# Nanobody variants against a BFN domain-containing protein from Thermoprotei

The nanobody covered a mixed surface on its target, a BFN domain-containing protein from Thermoprotei. Strands supplied a largely hydrophobic patch, while nearby helices and loops added further nonpolar side chains, charged groups and accessible backbone. All structures and binding outcomes described here were computed, and none was measured experimentally.

Target sequence: MVRYLKAELVGLLETVDSYGQVVGIMLIGAEEWGDKAVPIIIGAAETLSIKKGMGEIDFPRPLSHDLFIDILEALGATVEKVTIDALVSSTYTATVYIKDKDGKTHSFDARPSDAVALAVRVNAPIFIADNLEKYAEDLRKYIPPPSGKVTEE

Starting nanobody: QVQLVESGGGLVQAGGSLRLSCAASGFIDKIKILAWFRRAPGKEREFVAAILRNLPFDFYTDSVKGRFTISRDHAKNTVSLQMNSLRPEDTAVYYCAAAHLITSEAEKYKYWGQGTRVTVSA

The two are predicted to dock like this:
């Protein structure tokens, strides 16, 4: 049985991958992990979406995740929670839990980036499997004083 | 929609201590980090310390490590800066700031207090 911890999106950085493409790094922490967080590489479009959902930027057009939330609300459904479940073949997996208008819960396989993008828009709780602690890294590697951003590598 | 109010500044002799406090109010659900910055006369604002609102993680600029301690009271939505072994070069206006995500860059902090003056005499 996989045990889940209450988690937080604590950081979101932009960097360049080995192909020269802009990508994001989501830093997912938990109280039990202290100064460590799991870094999850995500795409540039999903990075933009999460920034908008957090209120970090003002993007005037609705993004796909905005539309998704609008559709759920129009149908009387809500995002109940999201979980980050496993690392399988170098790919993190997540689950989105949707409660429908009748109170029934449905679960959907998702990318962590999409799950988090939905969760931050409605302040849904995020959970992470406790066995992913082995992939957690020291947050200071990503936020060196005084700049606070990882600008290379 | 987020308001930050600092208190606890004053005049202190070198080697002494002060405790600054910052109360946060308003819509703070998406605020992940609270920080202290300072501006010395004739200088730019510089990062001092930050703490995550909901997780046990803090970090400091090198010049204050071991002397300053940042802490939070989640129930009261306050953050404090305990400043020990104060030096004249710590003289500055100290600002509380808040951001959505972890950073030490002042430009990324969206919400700022009005500041509280700390003067350390020789």
């Amino acid at each position: 049985m996989v045990r889940y911890l209450k988690a937080e999106l604590v950081g979101l950085l932009e960097t360049v991958d080995s192909y020269g493409q802009v990508v994001g790094i989501m830093l997912i922490g938990a109280e039990e992990w202290g100064d460590k967080a799991v870094p999850i590489i995500i795409g540039a479009a999903e990075t933009l979406s999460i920034k908008k959902g957090m209120g970090e930027i003002d993007f005037p057009r609705p993004l796909s995740h905005d539309l998704f939330i609008d559709i759920l609300e129009a149908l009387g459904a809500t995002v109940e929670k999201v979980t980050i479940d496993a690392l399988v073949s170098s790919t993190y997996t997540a689950t989105v839990y949707i409660k429908d208008k009748d109170g029934k819960t449905h679960s959907f396989d998702a990318r962590p980036s999409d799950a988090v993008a939905l969760a931050v828009r409605v302040n849904a709780p995020i959970f992470i499997a406790d066995n992913l602690e082995k992939y957690a890294e020291d947050l200071r590697k990503y936020i060196p004083p005084p700049s606070g951003k990882v600008t290379e590598e | 929609q987020v308001q930050l109010v600092e208190s606890g500044g004053g005049l202190v002799q070198a080697g002494g201590s002060l405790r600054l406090s910052c109360a946060a109010s308003g819509f703070i659900d998406k605020i992940k980090i609270l920080a202290w910055f300072r501006r010395a006369p004739g200088k730019e604002r510089e990062f001092v310390a930050a703490i995550l609102r909901n997780l046990p993680f803090d970090f400091y600029t090198d010049s204050v490590k071991g002397r300053f301690t940042i802490s939070r009271d989640h129930a009261k939505n306050t953050v404090s800066l305990q400043m020990n072994s104060l030096r004249p070069e710590d003289t500055a206006v100290y600002y509380c700031a808040a951001a959505h995500l972890i950073t030490s860059e002042a430009e990324k902090y969206k919400y700022w207090g009005q500041g509280t003056r700390v003067t350390v005499s020789a």

Residues are numbered sequentially along each chain, without an antibody numbering scheme. Each variant was made from the best design so far and compared with it.

## K30->N

In CDR1, the binder's K30 hydrogen-bonded to the backbone of target G53 and rested against target M54. With asparagine in its place, the variant ranked about the same, and lysine stayed.

N30 kept the M54 contact but lost the hydrogen bond, while binder K110 picked up packing and a hydrogen bond to the backbone at target E56. Either the bond to G53 contributed little or the new contacts offset its loss.

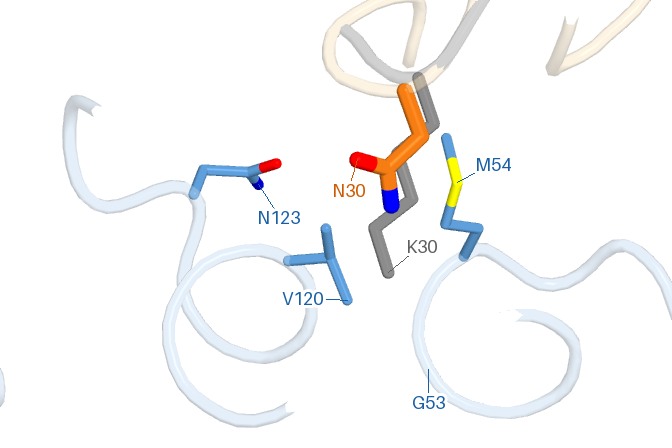
K30->N beside target G53, M54, V120 and N123, with the old side chain in gray, the new one in orange and target residues in blue. The close-ups each come from a single predicted structure, whose polar contacts are dashed; the description keeps to bonds found in a majority of the models.

## H100->R

Arginine replaced the binder's H100, a CDR3 residue that lay along target G55 and E56 and hydrogen-bonded to the backbone of M54. The mutation was predicted to impair binding and was dropped.

R100 preserved those contacts and even added a bond to the G55 backbone. Elsewhere, however, binder K32 came away from target M54, and binder L55 from target V10. Accommodating the longer, more flexible side chain may have cost more than the extra bond returned.

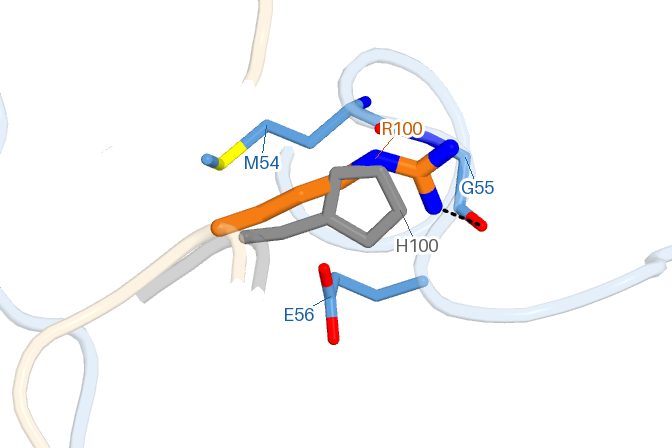
H100->R with target M54, G55 and E56.

## K30->I

This variant put isoleucine in place of binder K30, the lysine touching target G53 and M54. It ranked worse and was set aside.

I30 found no lasting contact with the target, the nanobody shifted its pose, and binder K32 lost its packing against M54. Since asparagine had been tolerated, the position probably suited a polar side chain better than a nonpolar one branched close to the backbone.

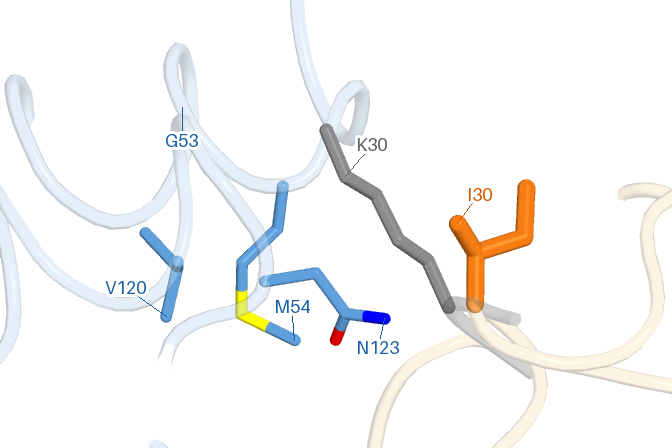
K30->I near target G53, M54, V120 and N123.

## L55->I

The binder's L55, in CDR2, nestled among target E8, V10, G29, A30 and E31. Exchanging it for isoleucine left predicted binding essentially unchanged, so leucine remained.

I55 still touched E8, G29 and A30, though no longer V10 or E31. An aliphatic side chain of the same volume apparently filled the site adequately.

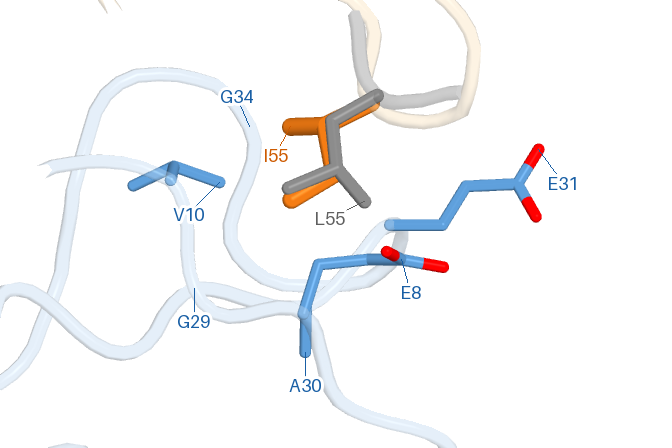
L55->I among target E8, V10, G29, A30, E31 and G34.

## K32->Q

Glutamine replaced the binder's K32, which formed a salt bridge from CDR1 to target E8 and leaned on target M54. The variant ranked better and became the best design so far.

Q32 hydrogen-bonded to E8 and no longer touched M54. A salt bridge at an interface must repay the cost of stripping water from its charges, so a neutral amide may have engaged the same glutamate more cheaply.

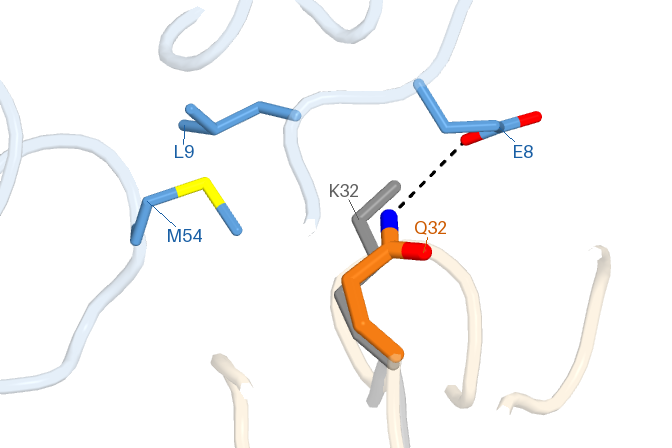
K32->Q with target E8, L9 and M54.

## F57->I

The ring of binder F57, in CDR2, lay against target D35, L139, R140 and I143. With isoleucine there, the nanobody was expected to be a much weaker binder, and phenylalanine was retained.

I57 touched target G34, D35 and L139 but fell short of R140 and I143. The bond from binder Q32 to target E8 also disappeared, as did the contact of binder L101 with target V10. The broad ring probably spanned this patch in a way that helped seat the other loops.

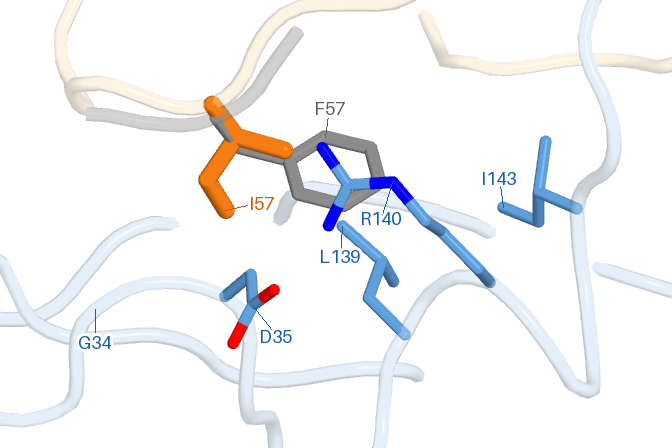
F57->I with target G34, D35, L139, R140 and I143.

## L55->Y

Tyrosine was substituted for binder L55, which sat against target E8, V10 and G29 through E31. This variant ranked worse and was not carried forward.

Y55 gave up E8 but extended to target G34 and L139, hydrogen-bonding to the backbone of G34 and K36. Meanwhile, binder Q32 traded its bond to E8 for one to the target L9 backbone, and binder L101 lost touch with target V10 and M54. Given that isoleucine was tolerated, the likely problem was bulk that disturbed neighboring contacts.

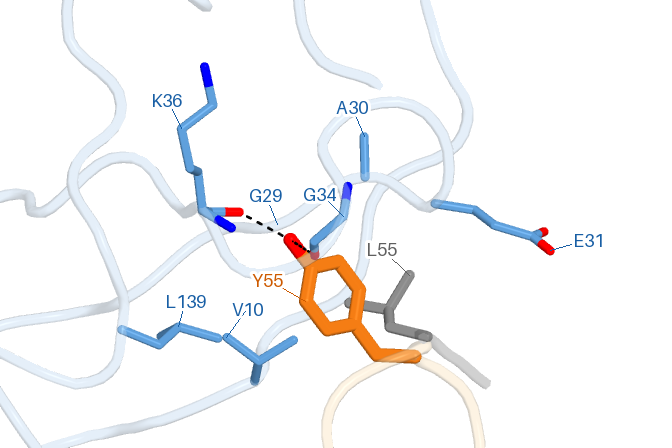
L55->Y among target V10, G29, A30, E31, G34, K36 and L139.

## F59->H

The binder's F59, also in CDR2, rested on target I143. Changing it to histidine was predicted to impair binding, so the best design so far kept phenylalanine.

H59 still met I143 and also reached target R140, so lost contacts did not explain the result. A smaller, more polar ring may simply have been a poorer partner for isoleucine.

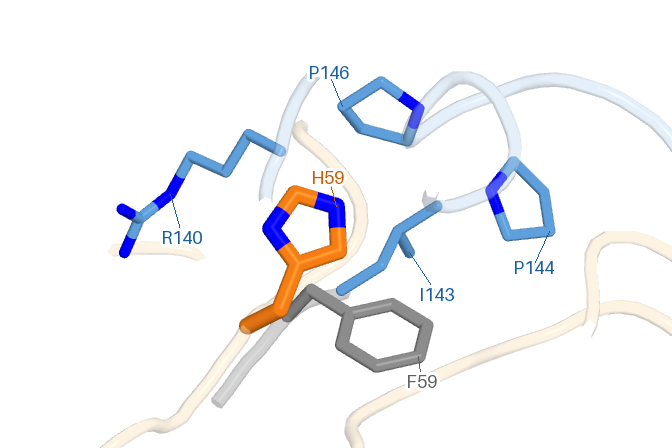
F59->H near target R140, I143, P144 and P146.

## I102->L

In CDR3, binder I102 made a main-chain hydrogen bond with the backbone of target V10 and packed against V10 and I143. Leucine at this position was predicted to improve binding, and it was carried forward alongside Q32.

L102 preserved the backbone bond and the I143 contact but shed the packing against V10. Binder Q32 gained a hydrogen bond to the backbone of target L9. Moving the branch point outward by one carbon may have let the loop settle more comfortably against the strand.

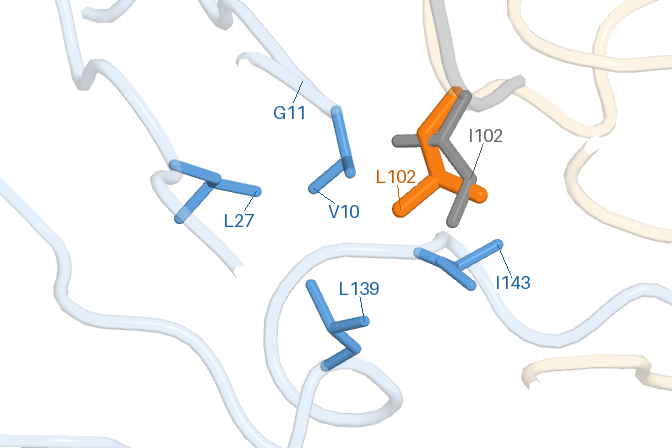
I102->L with target V10, G11, L27, L139 and I143.

## K110->H

Histidine replaced binder K110, a CDR3 residue hydrogen-bonded to the backbone of target G55. The ranking hardly moved, and lysine stayed.

H110 lost that bond and lay against target E56 instead. This looked like an exchange of one modest interaction for another.

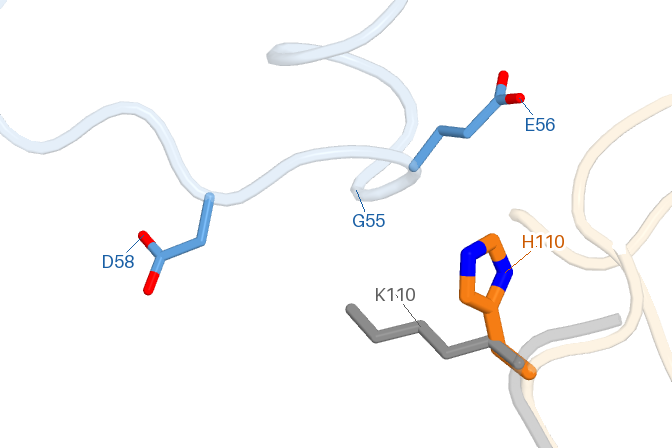
K110->H beside the target's G55, E56 and D58.

## L101->F

The binder's L101, in CDR3, covered the target strand from L9 through L12 and also touched target M54. The phenylalanine variant was expected to be a stronger binder and took over as the best design so far.

F101 contacted target L9, G11, L12, M54 and E56, giving up V10. Binder L102 gained a contact with target L139, while binder Q32 lost its hydrogen bonds to E8 and L9 and simply packed against L9. Glycine leaves room over a strand, and the flat ring plausibly filled the space above G11 while reaching across to M54 and E56.

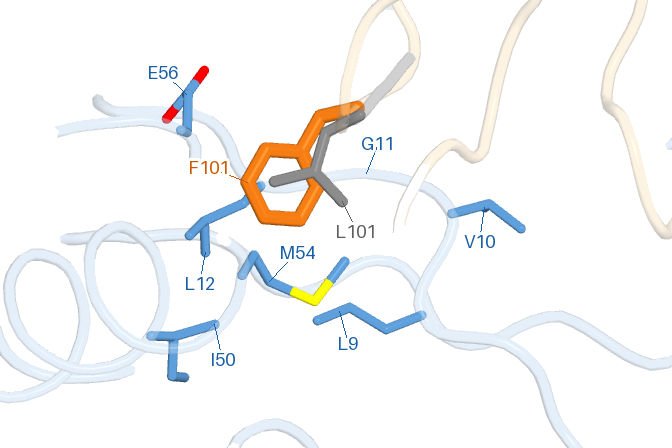
L101->F with target L9 through L12, I50, M54 and E56.

## Y109->F

Binder Y109, in CDR3, had no persistent contact with the target. Removing its hydroxyl by mutation to phenylalanine made no appreciable difference to predicted binding, and the change was not kept.

F109 likewise stayed clear of the target, which probably explained the indifference. A new contact between binder E105 and target P144 brought no evident benefit.

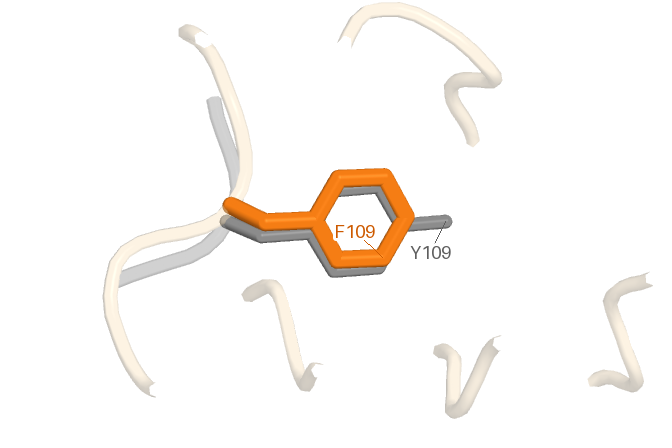
Y109->F, with no target residue near enough to be drawn.

## F101->V

Valine replaced binder F101, whose ring touched target L9, G11, L12, M54 and E56. The variant ranked far worse, and F101 remained.

V101 contacted target V10, G11, L12 and M54 but reached neither L9 nor E56. Added packing of binder H100 against M54 did not compensate. The order of phenylalanine, then leucine, then valine suggested that this site rewarded broad hydrophobic coverage.

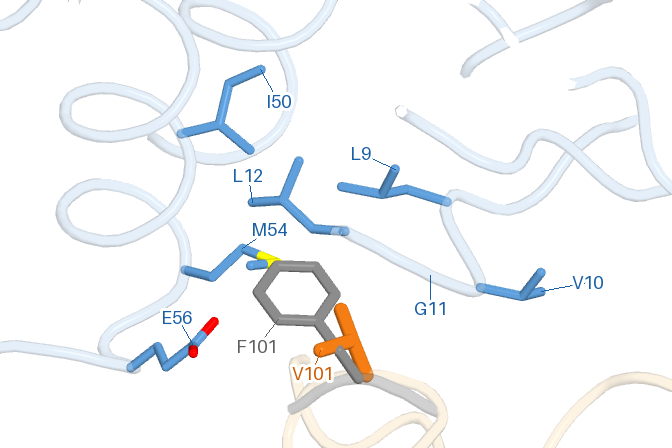
F101->V with target L9 through L12, I50, M54 and E56.

## L102->W

Binder L102 paired its backbone with that of target V10 and set its side chain against target L139 and I143. Tryptophan there was predicted to impair binding severely, so leucine was retained.

W102 held on to the backbone bond and I143 but lost L139. Binder F57 also parted from I143, and binder Q32 from target L9. The indole was probably too large for a space that accepted leucine or isoleucine, and may have displaced its neighbors.

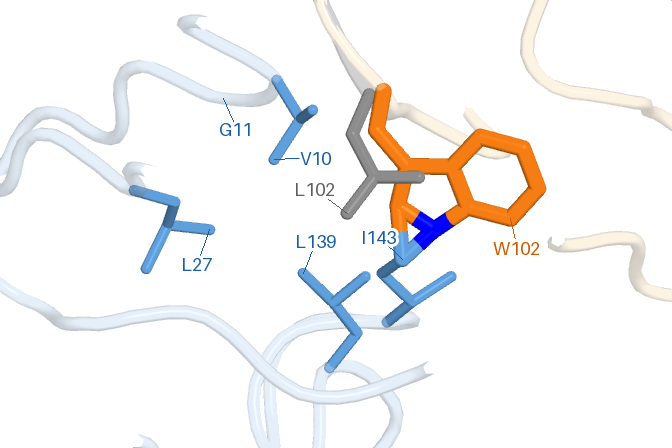
L102->W with target V10, G11, L27, L139 and I143.

## N54->Y

In CDR2, binder N54 lay against target E8. A variant with tyrosine there ranked about level with the best design so far and was not adopted.

Y54 touched the same glutamate, and binder Q32 regained its hydrogen bond to E8. The larger side chain apparently had room but found no additional surface to cover.

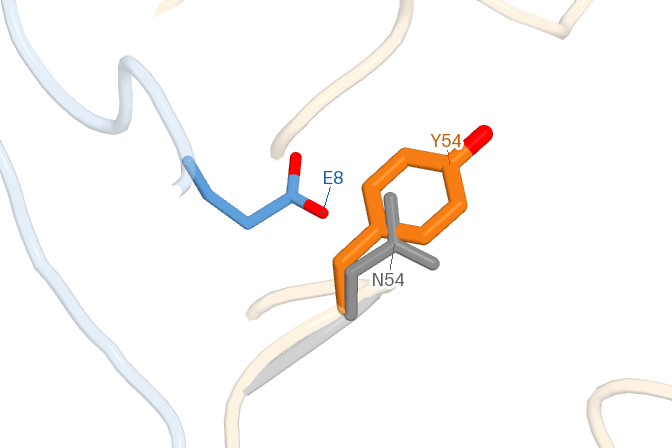
N54->Y beside target E8.

## The design carrying K32->Q, L101->F and I102->L

The best design overall combined these three mutations. It ranked far better than the starting nanobody, and its interface was predicted with confidence.

Final nanobody: QVQLVESGGGLVQAGGSLRLSCAASGFIDKIQILAWFRRAPGKEREFVAAILRNLPFDFYTDSVKGRFTISRDHAKNTVSLQMNSLRPEDTAVYYCAAAHFLTSEAEKYKYWGQGTRVTVSA

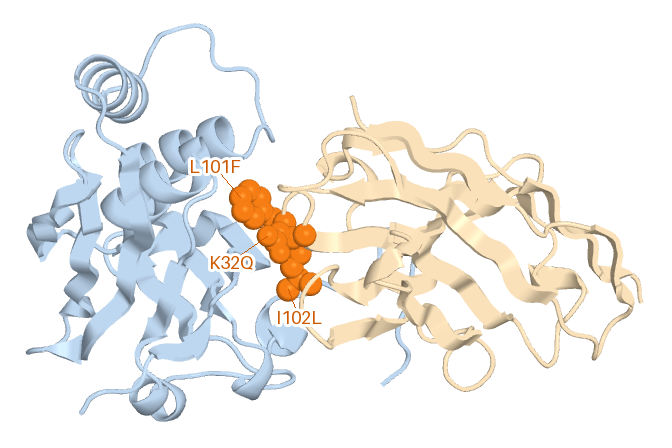
The whole final complex, with the target in pale blue, the binder in pale orange and the side chains that differ from the start as orange spheres.

## What this target wants from a binder

The predictions favored well-fitted hydrophobic side chains on two target patches. Over the L9 to L12 strand and neighboring M54, binder position 101 did best with phenylalanine. Around target L139 and I143, the preference was for phenylalanine at binder positions 57 and 59 and leucine at 102, whose backbone paired with target V10.

Around this core, the models favored a medium-sized aliphatic residue at binder position 55, a polar one at 30, glutamine over lysine at 32, and histidine over arginine at 100. Binder positions 54, 109 and 110 each tolerated the one substitution tried.

The largest predicted penalties came from replacing the binder's rings at 57 or 101 with smaller branched side chains, or from putting tryptophan at 102. Tyrosine at 55, histidine at 59 and isoleucine at 30 were also disfavored. Extra hydrogen bonds were no guarantee of a better ranking, particularly when packing was lost elsewhere.